The target is excisionase, a protein that helps integrated phage DNA leave its host chromosome. The site is a patch of helices, loops and a short stretch of strand, with exposed leucines flanked by basic side chains.

Target sequence: MNNIVLLVPNDWVSEKVLIAVTGLKPGTITRARKESWLLGREYLHISPDGNPKPSSECMYNRKAVDQWIEAQKKNQPGAKTA

Starting antibody Fv: VH: QVQLVQSGAEVKKPGASVKVSCKASGYDFAIYYMHWVRQAPGQGLEWMGYINNLERSTKYNEKFKGKATMTSDTSASTAYMELSSLRSDDTAVYYCARNDLRYMGLYYWGQGTTVTVSS VL: DIVMTQSPSTLSASVGDRVTITCKASYSVKSYLAWYQQKPGKAPKLLISDASTLASGVPSRFSGSGSGTEFTLTISSLQPDDFATYFCQQSVDGRFTFGQGTKLEIK

Binder residues carry HC or LC for the heavy or light chain, numbered sequentially along each, and unprefixed residues belong to the target. All structures and binding effects here are computed estimates that still need checking by experiment.

The starting design is the current lead, and the first candidate makes HC Glu55Asp. The glutamate lies against Arg33 and Lys34, forming a salt bridge with the arginine and a backbone hydrogen bond to the lysine. If tested, this edit should come out behind the current lead. The variant has no reliable pose, but aspartate keeps the charge, so lost reach is the likely cause.

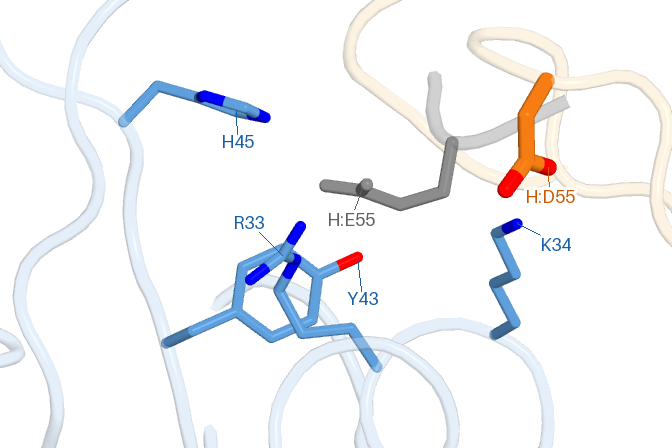
HC Glu55Asp is shown with the old side chain gray, the new one orange, and target Arg33, Lys34, Tyr43 and His45 blue. The close-ups each come from a single predicted structure, whose polar contacts are dashed; the discussion ignores those that don't recur across predictions.

Next is HC Tyr33Gly/LC Val92Ala. The tyrosine rests on Leu38 and hydrogen-bonds to Tyr43 and the Trp37 backbone, while the valine touches Ala71. The pair likely disfavors complex formation. Its placement is uncertain, and since both edits remove packing surface, either could be responsible.

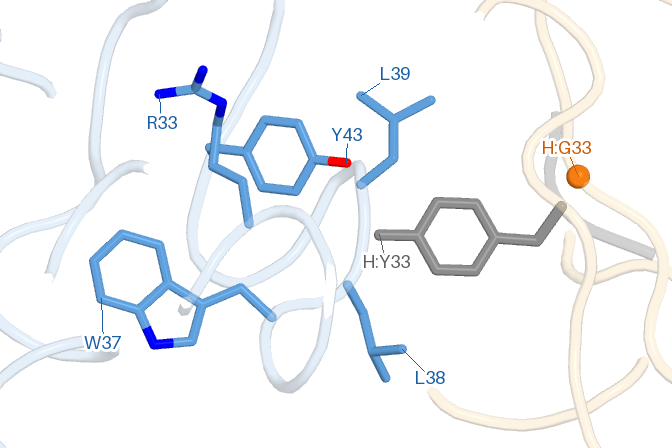
HC Tyr33Gly is laid onto the earlier pose beside target Trp37, Leu38 and Tyr43.

HC Tyr33Gly/LC Tyr27Gln combines the same truncation with replacement of a ring that contacts Ala71, Lys73 and Lys74 and hydrogen-bonds to the Lys74 backbone. In the model, this seems unfavorable to binding. No dependable pose emerges, though losing aromatic contacts on both chains is a plausible cost.

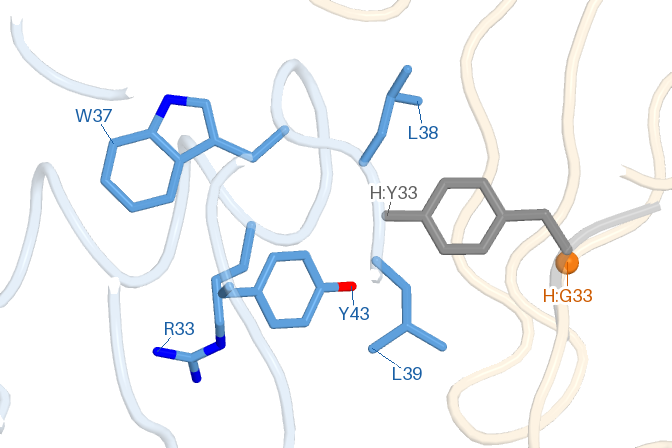
HC Tyr33Gly is superimposed on the earlier pose with target Arg33, Trp37, Leu38, Leu39 and Tyr43.

In CDR-H3, HC Asn99Asp/Leu101Ile changes an asparagine that grazes Leu39 and a leucine that sits against it. This candidate is expected to trail the current lead. Its contacts are unresolved; a charge near Leu39 or the altered branching might fit poorly.

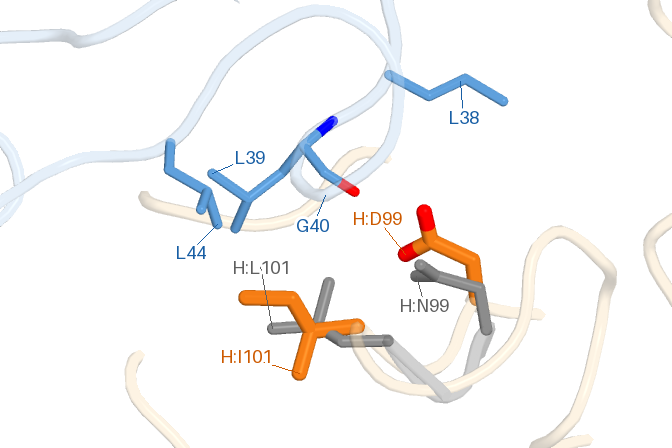
HC Asn99Asp/Leu101Ile appears with target Leu38, Leu39, Gly40 and Leu44.

HC Tyr33Val/LC Tyr32Gln replaces the ring on Leu38 and another that lies against Arg41 and hydrogen-bonds to Gln67. Together the edits are predicted to disfavor complex formation. The geometry is uncertain, but neither replacement is likely to cover the surface a tyrosine does.

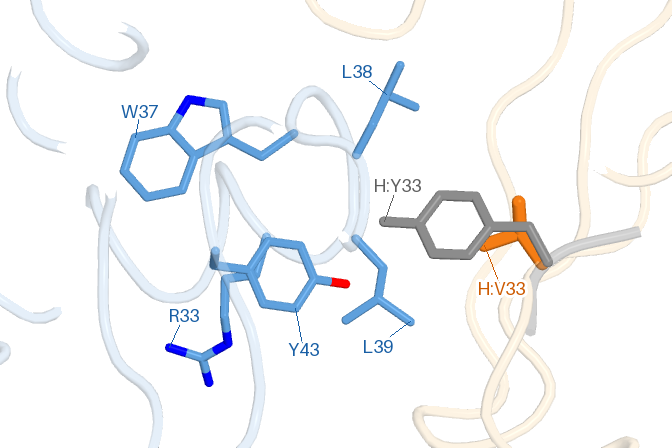
HC Tyr33Val is laid onto the earlier pose near target Trp37, Leu38 and Tyr43.

LC Gly94Asp adds a side chain where CDR-L3 just brushes Ser36 and Arg41. Placed in the current lead, it seems unfavorable to predicted binding. With no trustworthy pose, I can only suggest that the loop needs glycine's small size or backbone freedom.

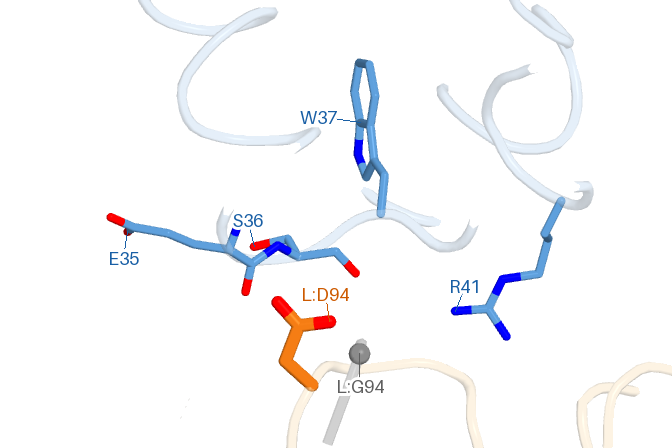
LC Gly94Asp is overlaid on the earlier pose with target Glu35, Ser36, Trp37 and Arg41.

HC Leu54Val/LC Asp93Ser shortens a leucine touching Leu39, Tyr43, His45 and Pro54, and replaces an aspartate salt-bridged to Lys74. If tested, the pair should come out ahead, and it becomes the current lead. The valine keeps only Pro54, and the serine skims Ser36, Trp68 and Ala71. LC Gly94 gains a backbone-to-backbone hydrogen bond with Ser36. Meanwhile, HC Glu55 loses its hydrogen bond to Lys34, LC Lys30 leaves Glu70, and LC Val92 leaves Ala71. A better-seated CDR-L3 may outweigh these losses, though neither edit can be credited alone.

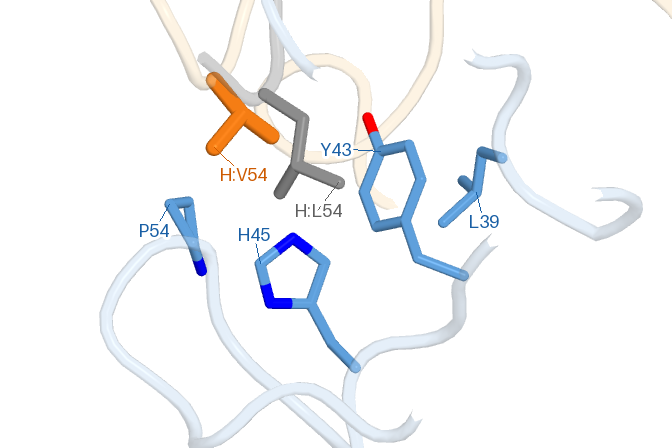
HC Leu54Val is shown with target Leu39, Tyr43, His45 and Pro54.

HC Tyr50Asn/LC Ser93Met alters that lightly engaged serine and a tyrosine bordering the stretch from Lys34 to Leu38. The combination likely disfavors complex formation. Methionine reaches Trp68 and Gln72, while asparagine makes no lasting target contact. The tyrosine may have supported neighboring loops, or methionine's bulk may strain CDR-L3.

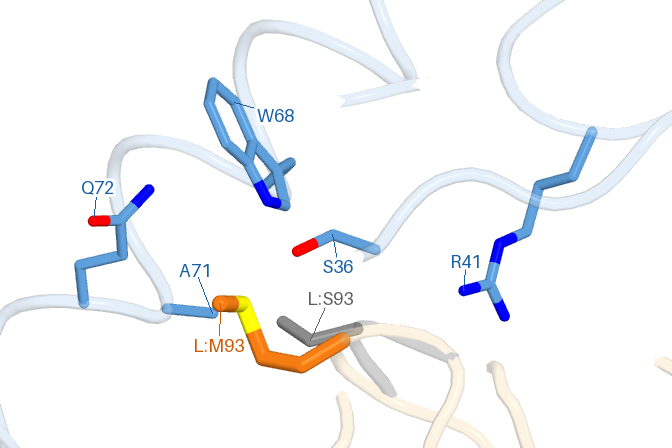
LC Ser93Met appears with target Ser36, Trp68, Ala71 and Gln72.

HC Asn99Ile puts a branched hydrocarbon in place of the amide grazing Leu39. In the current lead, it seems strongly unfavorable to modelled binding. The variant cannot be placed reliably, and so faint an original contact does not explain so large a drop.

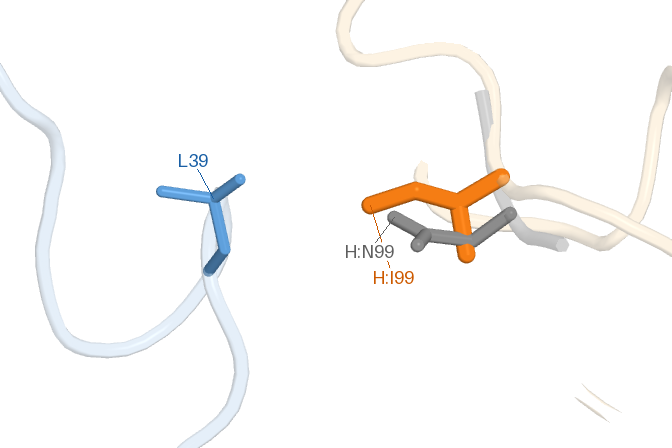
HC Asn99Ile is shown beside target Leu39.

HC Tyr33Phe/LC Gly94Thr changes two hydrogen-bonding residues. The tyrosine now bonds to Tyr43 and the backbones of Arg33 and Trp37, and the glycine to the Ser36 backbone. This candidate should fall behind if tested. Phenylalanine lies on Leu38 and Leu39 and threonine on Ser36, but those hydrogen bonds disappear, as does one from LC Ser91 to Arg41. Packing apparently cannot substitute for them.

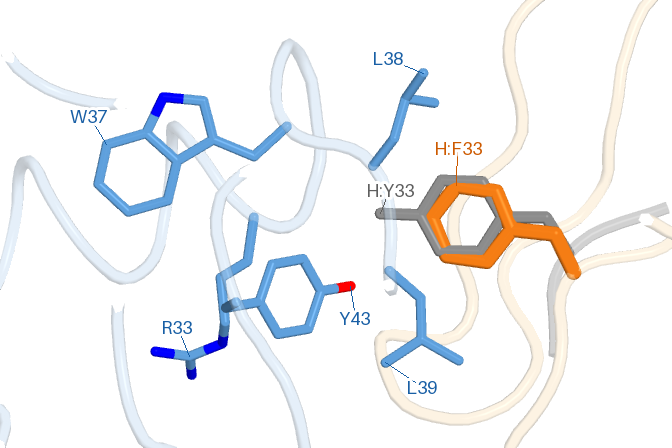
HC Tyr33Phe appears with target Arg33, Trp37, Leu38, Leu39 and Tyr43.

HC Tyr33Leu/Ser57Glu replaces the same tyrosine and a serine that sits against Lys34, hydrogen-bonded to its backbone. The pair is predicted to disfavor complex formation heavily. No clear pose is available, but both hydroxyls are gone, which probably leaves target backbone groups without partners.

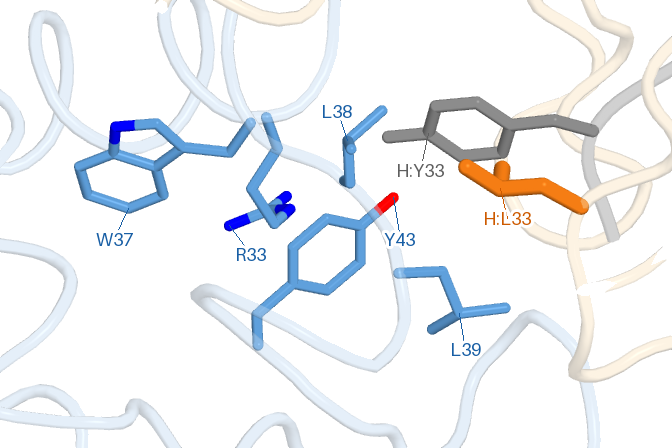
HC Tyr33Leu is shown near target Trp37, Leu38 and Tyr43.

LC Lys30Phe exchanges a CDR-L1 lysine, now resting on Gln67, for an aromatic ring. The edit seems favorable to predicted binding and joins the current lead. Phenylalanine covers Gln67, Glu70 and Ala71, suggesting that a flat, rigid side chain suits this helix face better than a flexible, charged one.

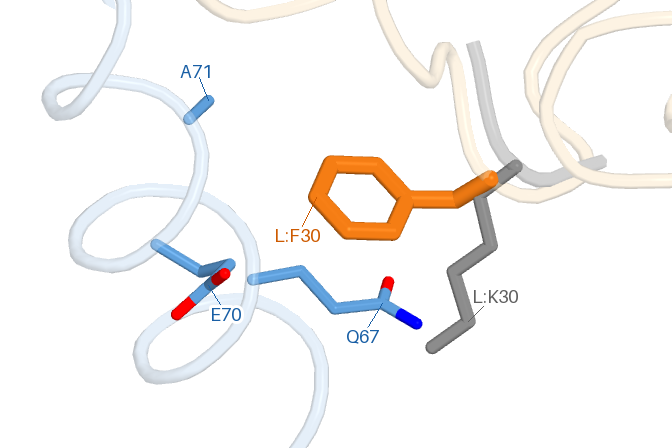
LC Lys30Phe appears with target Gln67, Glu70 and Ala71.

HC Met104Gln/LC Phe30His alters that ring and a methionine spanning Leu38, Gly40 and Arg41. It is expected to come out behind the current lead. Glutamine retains only Arg41 and histidine only Gln67, so reduced nonpolar packing at either site could explain the result.

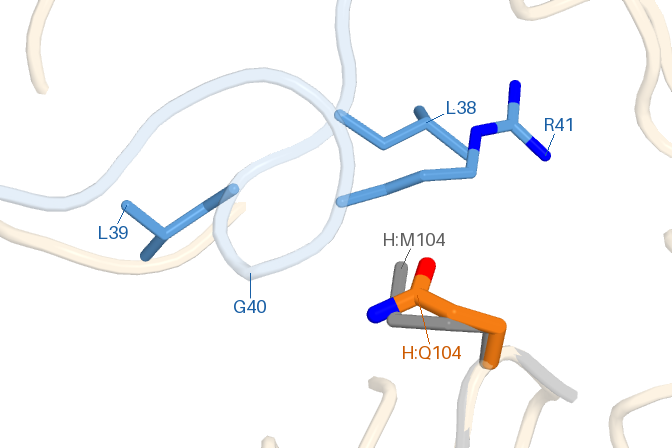
HC Met104Gln is shown with target Leu38, Leu39, Gly40 and Arg41.

HC Tyr33Leu/Asn52Asp changes the tyrosine, here covering Leu38 and Leu39 and bonded to Trp37 and Tyr43, along with an asparagine bonded to the Arg33 backbone. These edits likely disfavor complex formation. Leucine scarcely reaches Leu38, aspartate holds no stable contact, and HC Val54 loses a contact it has by now made with His45. Neither new side chain would normally donate a hydrogen bond, which may be the problem.

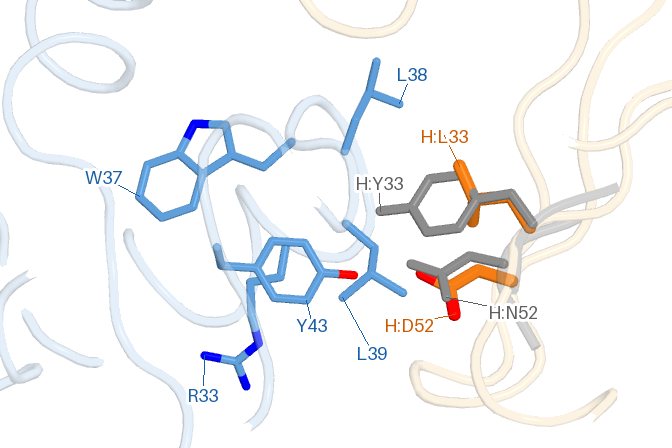
HC Tyr33Leu/Asn52Asp appears with target Arg33, Trp37, Leu38 and Tyr43.

HC Asn99Ile/LC Arg95His edits the asparagine at the edge of Leu39 and an arginine with no persistent target contact. In the model, the pair seems favorable to binding, and both edits are kept. Isoleucine only brushes Leu38 and histidine does not engage the target, but HC Ile31 gains contact with His45 and HC Tyr32 with Leu39. An indirect shift in the loops is plausible. Since HC Asn99Ile alone fares far worse in an earlier lead, its effect may depend on LC His95, on LC Phe30, or on both.

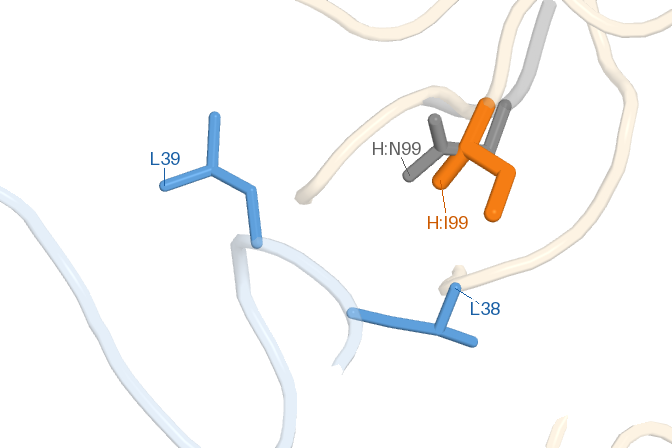
HC Asn99Ile is shown with target Leu38 and Leu39.

HC Glu55Trp/Ser57Glu replaces the salt-bridge partner of Arg33 and the serine bonded to the Lys34 backbone. If tested, it should rank behind the current lead. Tryptophan still lies against Arg33 and Lys34, and the new glutamate against Lys34, but both polar links vanish. HC Asn52 also loses its bond to Arg33, and HC Tyr33 its contact with Leu39. This patch seems to need well-placed polar groups more than bulk.

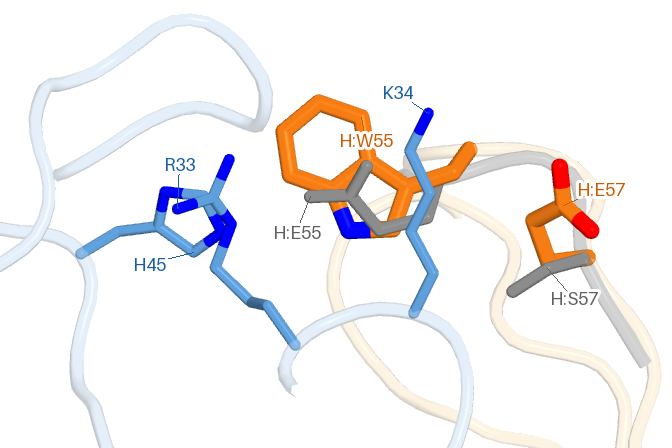
HC Glu55Trp/Ser57Glu appears with target Arg33, Lys34 and His45.

The best design overall carries HC Leu54Val/Asn99Ile and LC Lys30Phe/Asp93Ser/Arg95His. It is predicted to bind far better than the start, with a confidently modelled interface.

Final sequence: VH: QVQLVQSGAEVKKPGASVKVSCKASGYDFAIYYMHWVRQAPGQGLEWMGYINNVERSTKYNEKFKGKATMTSDTSASTAYMELSSLRSDDTAVYYCARIDLRYMGLYYWGQGTTVTVSS VL: DIVMTQSPSTLSASVGDRVTITCKASYSVFSYLAWYQQKPGKAPKLLISDASTLASGVPSRFSGSGSGTEFTLTISSLQPDDFATYFCQQSVSGHFTFGQGTKLEIK

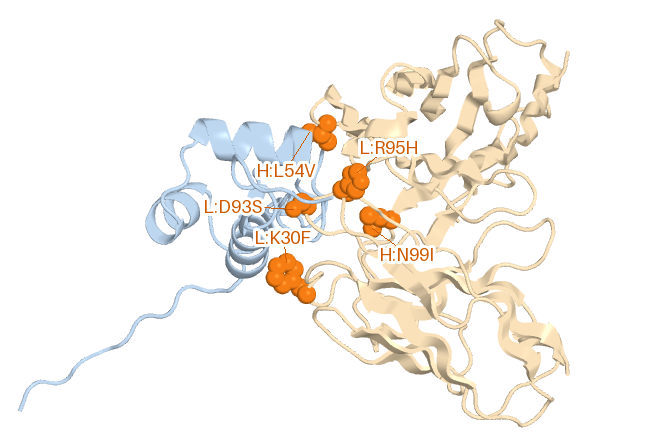
The whole final complex shows the target in pale blue and the binder in pale orange, with side chains that differ from the start as orange spheres.

The predictions favor a binder that covers Leu38 and Leu39 with hydrophobic side chains, here HC Tyr32, HC Tyr33, HC Leu101, HC Met104 and LC Phe96, while hydrogen-bonding to the nearby backbone. HC Tyr33 does both jobs, and every candidate replacing it falls behind, although each also carries a second edit. Along Arg33 to Ser36, the preferred arrangement has donors at HC Asn52 and HC Ser57, a full-length acid at HC Glu55, and LC Gly94 pairing with the main chain. Farther along, LC Ser91 and LC Tyr32 hold Arg41, and a nonpolar ring at LC 30 suits the helix from Gln67 to Ala71. HC Val54 with LC Ser93, and HC Ile99 with LC His95, are supported only as pairs. The models argue against trading hydrogen bonds for bulk, shortening the acid that reaches Arg33, making the hydrophobic contacts polar, or introducing HC Ile99 without its accompanying edits.